Reshaping a nanobody against ketosteroid isomerase

The surface this nanobody comes to cover on ketosteroid isomerase from Pseudonocardiaceae is mostly helical, with adjoining loops and a short stretch of strand. Every structure and outcome here is a computed prediction, and none is a laboratory measurement.

Target sequence: MTDTATRSAVGIVEDGYAAFLRGDIPALLALLDPQVSWTEAEGSAYAGTFVGHDALVQGVFLPLGEDWESFTPVPAEFFHCGGTVIAVGAFEGTHRSTGASMTSRFAHLFRLRDGRIVEFESINDTYTVRAAMT

Starting nanobody: QVQLQESGGGLVQAGGSLRLSCAASGTTFKVLLMGWYRQAPGKEREFVATITNGGITKYADSVKGRFTISRDNAKNTVYLQMNSLKPEDTAVYYCAVTLETNLWPRYWGQGTQVTVSS

Co-folded model of the target and the binder:
């Protein structure tokens, strides 16, 4: 009744974006099921499906922190139906090595169960992100 | 509040070596990314090398093969072994770290001067 009754699916997703904005890995992982399935777009430098917290940290979050001085998801619209939240917006980021800044449009799919995110998929403009990395 | 202390800088002849170290203290959070950056007079700060908590390294092209980054996780200390030093390596070298709770903003040291004379 507590968190599940008073925290909407969109609210959980918004908390995830806030944690990501801070770069707060423990806070973000607390919103994710221990066996979360996290998929990055195939054209991404971080492409793959990562299952569980440890794989996700090693395959996505640490590489992002190493590569980018800032990497800010800015969701603009949320759609919620049947335990699925879709967030549409753009990433803004500055690459540490190149100094280049970029804005990349995204759609993020979140599936929730029992107040936890159990699946995530990023669909985004991978060309714009990769262009800033070179 | 994390504190960073760099050491190991100094004056060295071209072709020589120096080893920089930087210890992070004052935090109970895991130190995830540790790295070295440098800034020569009149230039912008530039990336030199980074190493993740798991030992994955990255280097700027200008230092590959000459510099080696390493870390001791028990001591929260990062090292930069600089070999075959050149006058263009002259700069203030800064240590930078990220914590598991602050991935994007980094904590910076005060810097240590490295001067390579010909």

Numbering runs sequentially along each chain, without an antibody scheme. Substitutions are always in the binder, mostly within or beside its three variable loops, CDR1 to CDR3. Each candidate is built from the current lead and compared with it. The first lead is the starting nanobody, which has no reliably predicted placement on the target.

What happens with isoleucine in place of Thr50 in CDR2, plus valine in place of Thr101 and glutamine in place of Leu103 in CDR3?

Result: The modelled interaction gets weaker. Two hydroxyls are removed and a hydrophobic side chain turns polar, but neither design docks convincingly, so contacts cannot explain the decline.

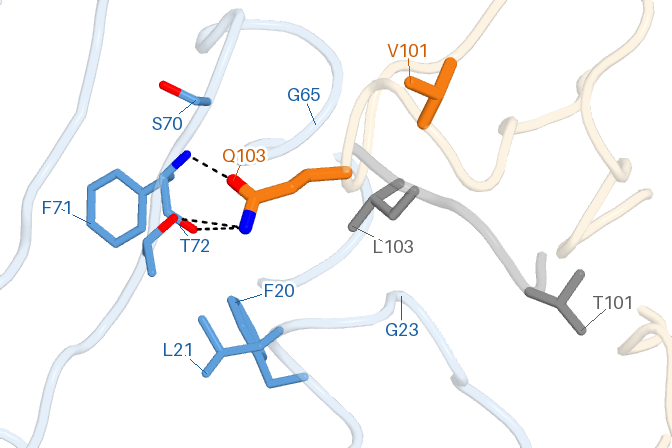
Gln103 and Val101 with target Phe20, Leu21, Gly23 and Gly65; in close-ups, old side chains are gray, new ones orange and target residues blue. Throughout, dashed lines are the polar contacts of just the one model drawn; the description keeps to bonds found in a majority of the models.

How does CDR3 take methionine in place of Leu103 and isoleucine in place of Arg106?

Result: The predicted interaction weakens. Position 103 becomes more flexible and 106 loses its positive charge, with the placement still uncertain.

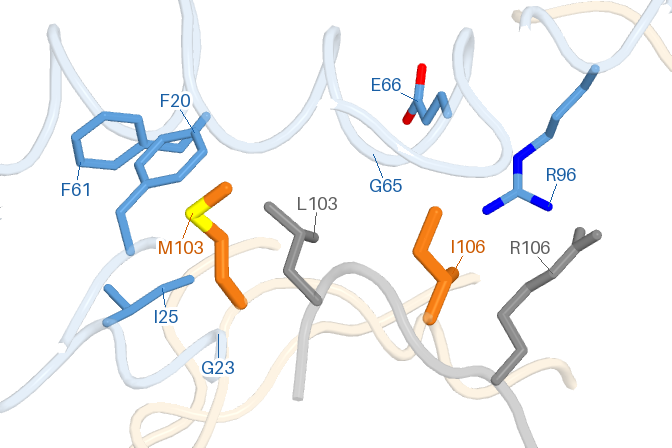
Met103 and Ile106 with target Gly23, Ile25, Phe61, Glu66 and Arg96.

What about aspartate in place of Asn102 and asparagine in place of Leu103?

Result: This candidate is modelled to interact more weakly. Its more polar CDR3 finds no dependable site, leaving no contacts to interpret.

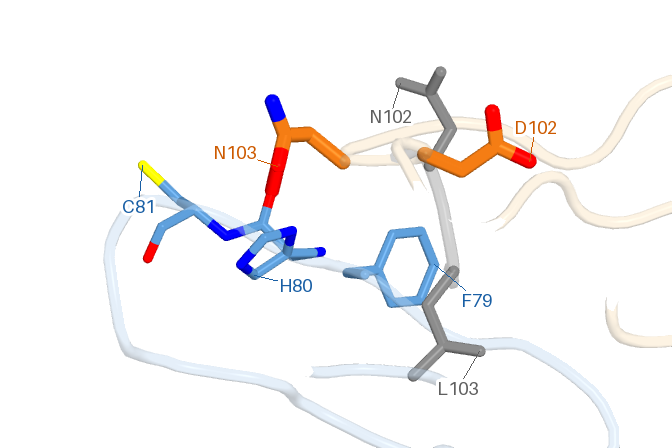
Asn103 and Asp102 with target Phe79, His80 and Cys81, the old binder overlaid on the new pose.

Suppose CDR3 carries leucine in place of Glu100, aspartate in place of Leu103 and phenylalanine in place of Arg106. What follows?

Result: A weaker modelled interaction follows. Rearranging the loop's charged and hydrophobic groups leaves the docking unresolved and the cause unknown.

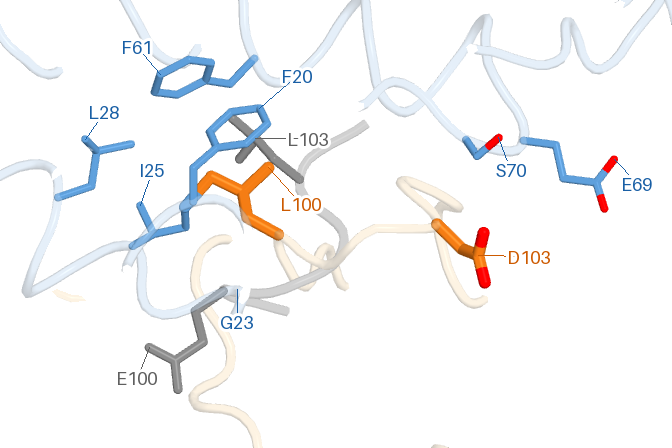
Leu100 and Asp103 with target Phe20, Ile25, Phe61 and Glu69, the old binder overlaid on the new pose.

What comes of valine in place of Thr50 in CDR2 and tyrosine in place of Trp104 in CDR3?

Result: The computed interaction gets weaker. Valine keeps threonine's shape and tyrosine stays aromatic, but no trustworthy pose emerges to show what either does. The starting nanobody remains the current lead.

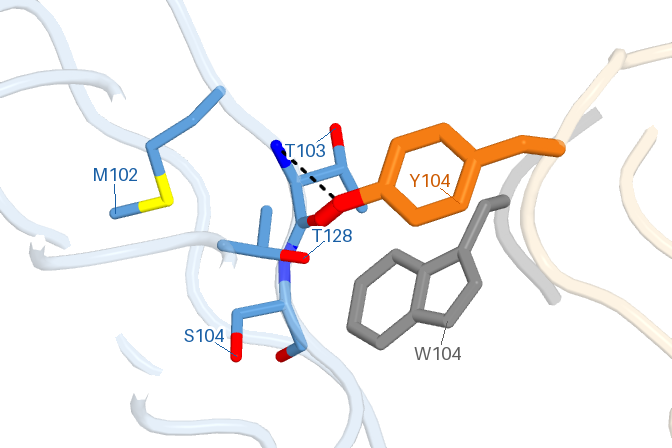
Tyr104 with target Met102, Thr103, Ser104 and Thr128, the old binder overlaid on the new pose.

What is the effect of isoleucine in place of Leu33 in CDR1 and arginine in place of Ile56 in CDR2?

Result: The modelled interaction gets much stronger, and the nanobody now takes a definite position. Ile33, branched closer to its backbone than leucine, rests against target Leu62, Gly65 and Glu66. Arg56 lies against target Pro63 and forms a salt bridge with Glu66, which isoleucine cannot do. Hydrophobic fit and charge pairing plausibly anchor the binder to this helix, though their shares cannot be separated. Both substitutions enter the current lead.

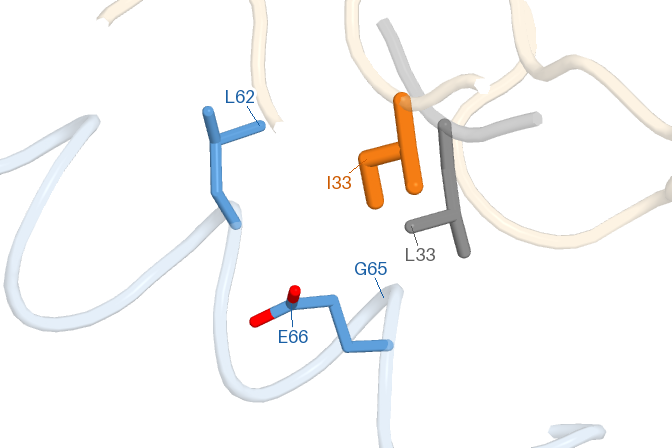
Isoleucine in place of Leu33, with target Leu62, Gly65 and Glu66.

How does the design respond to alanine in place of Phe29 and isoleucine in place of Val31 in CDR1, with arginine in place of Lys58 in CDR2?

Result: The predicted interaction strengthens. Positions 29 and 31 make no lasting target contact before or after. Binder Lys58 lay against target Glu66 and paired with Asp67; Arg58 does the same and also forms a salt bridge with Glu66. Its broad guanidinium group, able to span neighbouring acids, is a likely contributor, although indirect CDR1 effects remain possible. Binder Arg56 slips off target Pro63. All three substitutions are carried forward.

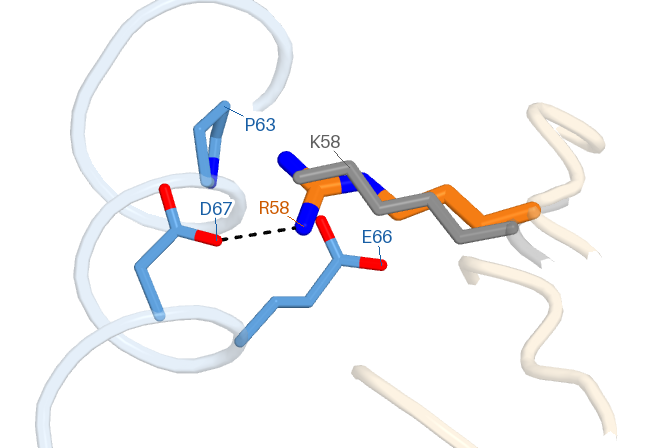
Arginine in place of binder Lys58, with target Pro63, Glu66 and Asp67.

What happens with alanine in place of Asn102 and isoleucine in place of Leu103 in CDR3?

Result: The modelled interaction becomes much weaker. Asn102 only grazed target Arg22 and Gly23, whereas Ala102 makes a backbone hydrogen bond with Gly23. Ile103 keeps leucine's contacts with target Gly23 and Gly65 but trades Phe61 for Ile25. In CDR2, Thr52 and Asn53 lose their hydrogen bonds to target Gln58, suggesting that a change in CDR3 can shift the wider interface.

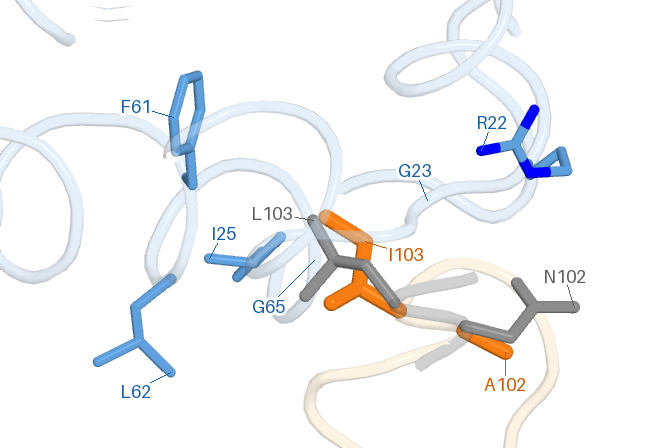
Ile103 and Ala102 with target Arg22, Gly23, Ile25, Phe61 and Gly65.

What about leucine in place of Ile33 in CDR1 and serine in place of Thr101 in CDR3?

Result: The computed interaction weakens sharply. Leu33 still touches target Leu62 and Glu66, and Ser101, like threonine, only brushes target Arg22, Gly23 and Asp24. Binder Asn53 loses its hydrogen bond to target Gln58, but the contacts otherwise say little about so large a decline.

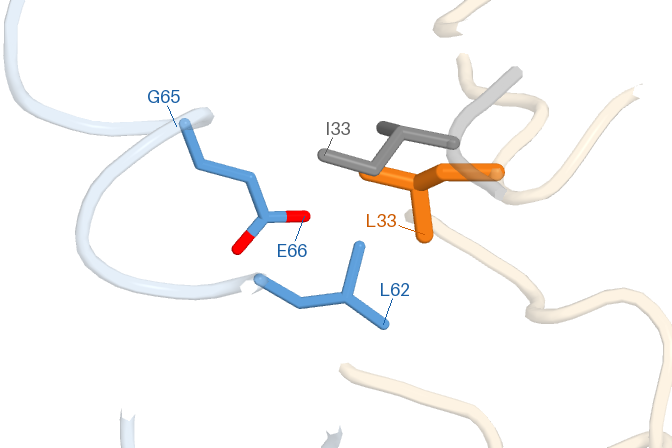
Leucine in place of Ile33, with target Leu62, Gly65 and Glu66.

How does a candidate fare with methionine in place of Leu32 in CDR1 and leucine in place of Arg56 in CDR2?

Result: Its modelled interaction is far weaker, and its placement becomes uncertain. Leu32 had rested on target Leu62, while Arg56 paired with target Glu66. Leucine cannot form that salt bridge, which is a plausible cause, although the more flexible Met32 may also matter.

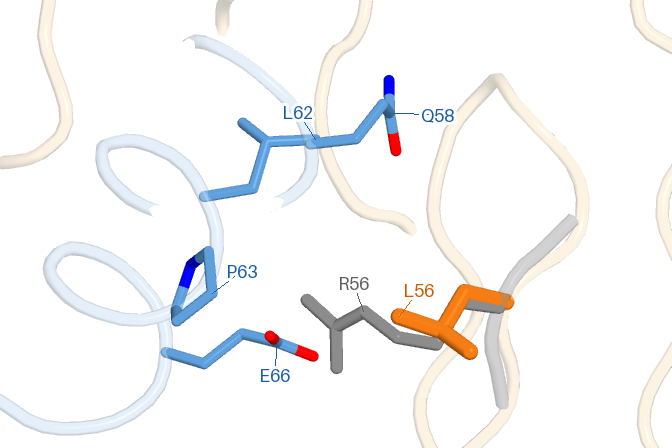
Leucine in place of Arg56, with target Gln58, Leu62, Pro63 and Glu66, the variant overlaid on the earlier pose.

What follows from methionine in place of Gly54 in CDR2 and phenylalanine in place of Leu103 in CDR3?

Result: The predicted interaction gets weaker. Met54 leans on target Gln58, which glycine hardly reached. Phe103 retains leucine's contacts with target Gly23, Phe61 and Gly65 and adds Ile25, while binder Asn102 gains a backbone hydrogen bond with Gly23. These gains do not explain the outcome; one of the larger side chains may fit with strain.

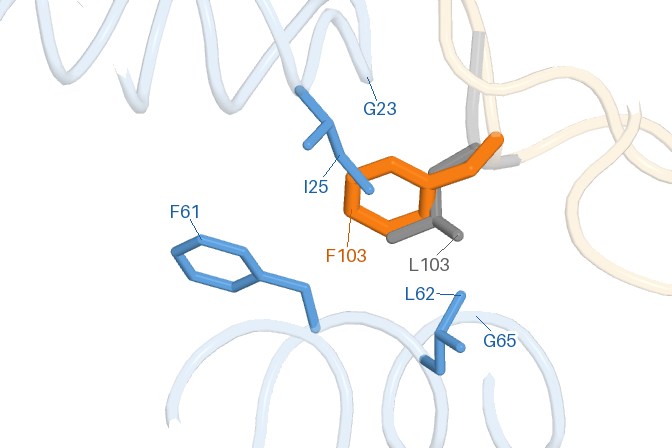
Phenylalanine in place of Leu103, with target Gly23, Ile25, Phe61 and Gly65.

Consider leucine in place of Ile33, lysine in place of Arg58 and serine in place of Asn102, one in each CDR. What changes?

Result: The modelled interaction drops steeply. Leu33 keeps target Glu66 but loses Leu62, and binder Lys58 pairs only with target Asp67, releasing Glu66. Ser102 stays as peripheral as asparagine. Binder Leu103 reaches target Ile25, but hydrogen bonds disappear from binder Thr52 and Asn53 to target Gln58, and from binder Arg106 to the Glu66 backbone. The hold on the helix appears to loosen broadly.

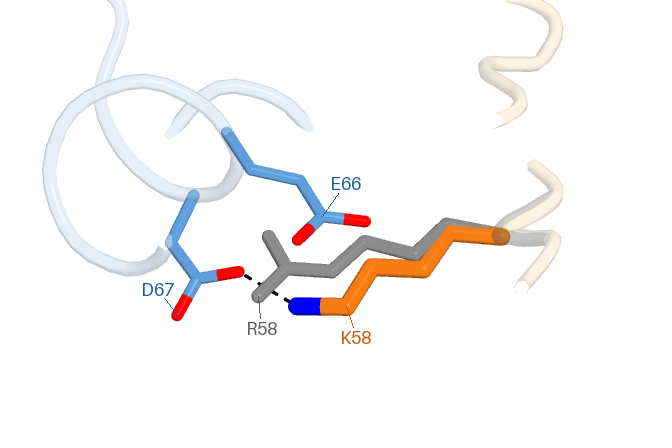
Lysine in place of binder Arg58, with target Glu66 and Asp67, the old binder overlaid on the new pose.

What happens with serine in place of Thr52 and isoleucine in place of Arg56 in CDR2, plus isoleucine in place of Leu103 in CDR3?

Result: A much weaker interaction is predicted. Thr52 hydrogen-bonded to target Gln58 and pressed on Leu62; serine, lacking its methyl group, scarcely meets either. Binder Asn53 also loses its bond to Gln58. Ile56 touches Gln58 but gives up the salt bridge with target Glu66, and Ile103 loses target Phe61 and Gly65 while gaining Ile25. A new backbone bond from binder Asn102 to target Gly23 apparently cannot offset these losses.

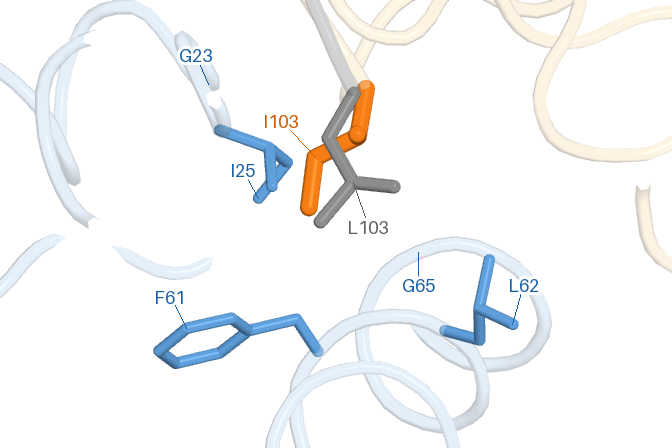
Isoleucine in place of Leu103, with target Gly23, Ile25, Phe61 and Gly65.

What does alanine in place of Gly54 do in CDR2?

Result: The modelled interaction gets stronger, and this time a single substitution is responsible. The added methyl group settles against target Gln58, which glycine only skimmed. Binder Arg56 regains target Pro63, and binder Leu103 adds target Ile25. Alanine probably fills a small gap and may steady the loop. Methionine also reached Gln58, but its own effect is unknown because it came with Phe103. Ala54 joins the current lead.

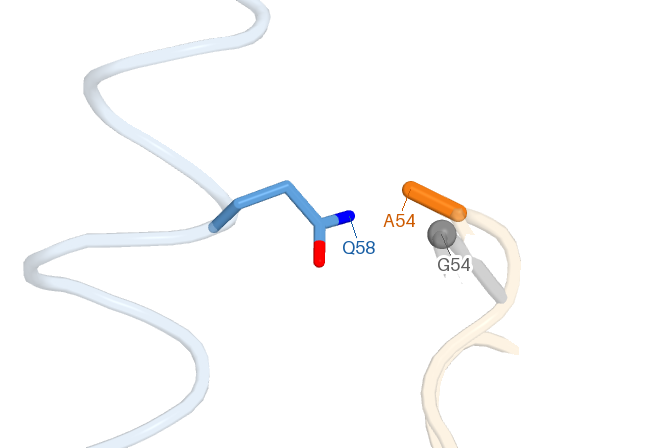
Alanine in place of Gly54, with target Gln58.

What about proline in place of Ala54 in CDR2, with valine in place of both Thr101 and Leu103 in CDR3?

Result: The computed interaction becomes far weaker, and no reliable pose survives. Ala54 had met target Gln58, Thr101 had skirted the interface, and Leu103 had reached target Gly23, Ile25, Phe61 and Gly65. Proline may distort CDR2, and valine may be too short at 103, but neither effect is isolated.

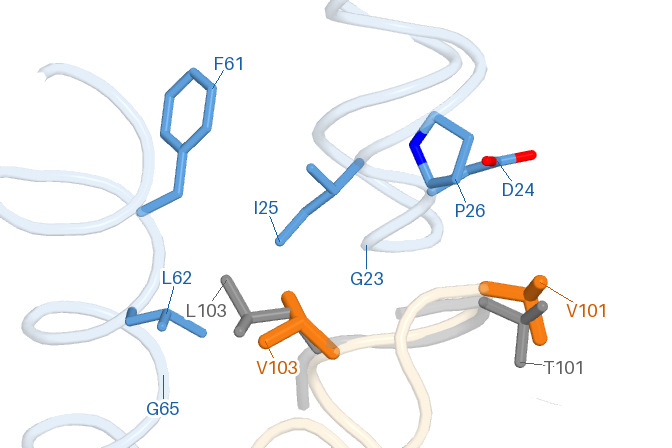
Val103 and Val101 with target Gly23, Asp24, Ile25, Phe61 and Gly65.

What results from phenylalanine in place of Leu32 in CDR1, with glycine in place of Glu100 and leucine in place of Asn102 in CDR3?

Result: The modelled interaction weakens greatly, and the docking is again unresolved. Leu32 had touched target Leu62, where a ring may crowd the helix. Glu100 had lain against target Pro26 and made a backbone hydrogen bond with Ile25; glycine removes the side chain and may loosen the loop. Asn102 had made only glancing contact.

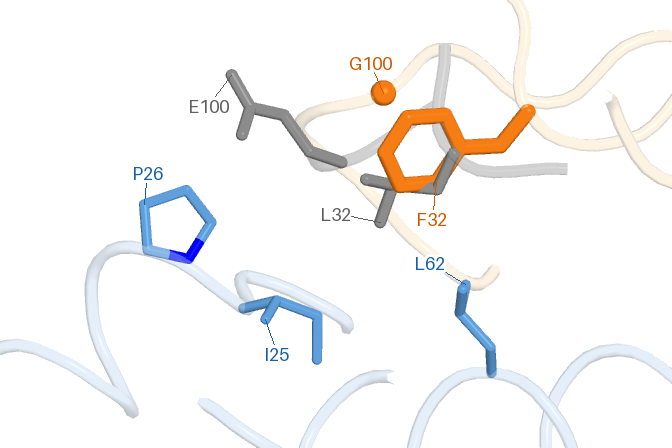
Gly100 and Phe32 with target Ile25, Pro26 and Leu62.

How does the design fare with leucine in place of Ile33 in CDR1, plus phenylalanine in place of Leu103 and lysine in place of Arg106 in CDR3?

Result: The predicted interaction is much weaker. Leu33 loses target Leu62, and Phe103 gains target Phe20 and Leu28 but leaves Gly65. Arg106 had hydrogen-bonded to the backbone of target Glu66 and lain against Arg96 despite their like charges; lysine keeps no stable contact. Binder Thr50 gains packing against target Glu66, while binder Arg56 loses Pro63. Deeper hydrophobic reach seems not to repay the losses along the helix.

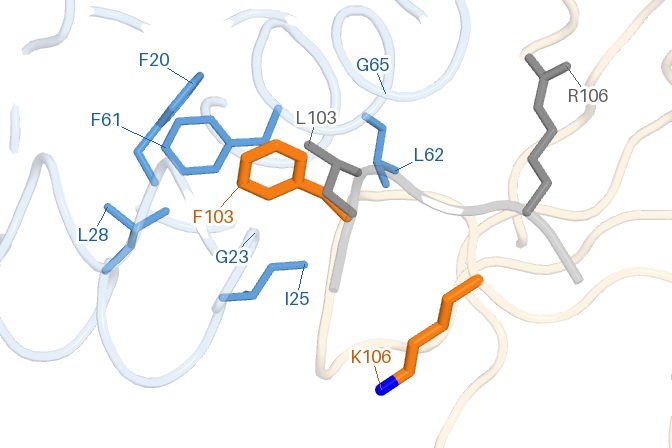
Phe103 and Lys106 with target Phe20, Ile25, Leu28, Phe61 and Gly65.

The best design overall is the Ala54 candidate, which also carries Ala29, Ile31, Ile33, Arg56 and Arg58. Its modelled interaction is far stronger than the starting nanobody's, and its interface is confidently predicted.

Final nanobody: QVQLQESGGGLVQAGGSLRLSCAASGTTAKILIMGWYRQAPGKEREFVATITNAGRTRYADSVKGRFTISRDNAKNTVYLQMNSLKPEDTAVYYCAVTLETNLWPRYWGQGTQVTVSS

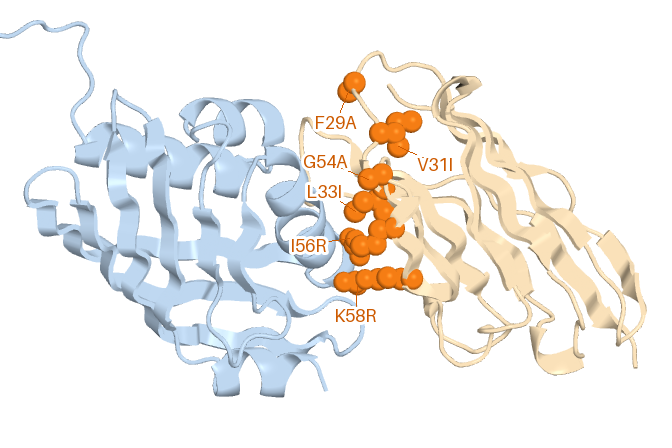
The whole final complex, with the target pale blue, the binder pale orange and side chains that differ from the start as orange spheres.

What, then, does this target want from a binder? The predictions favor positive charge facing its Glu66 and Asp67, supplied by arginines at binder positions 56 and 58, with Thr50 and Arg106 adding hydrogen bonds to Glu66. They favor aliphatic Leu32 and Ile33 against target Leu62, and polar Thr52 and Asn53 with compact Ala54 around target Gln58.

In CDR3, the favored design has Glu100 against target Ile25 and Pro26, and Leu103 against Gly23, Ile25, Phe61 and Gly65. Binder Trp104 spreads its large ring across target Phe20, Gly23, Leu64, Gly65 and Phe71 and hydrogen-bonds to the backbone of Phe20 and Leu21.

The predictions argue against uncharged residues at binder position 56, lysine at 58 or 106, leucine at 33, and replacing Leu32 or Leu103, although all of these were tested only in combination. They also caution against extra bulk, or any new contact that comes at the cost of the bonds to target Gln58 and Glu66.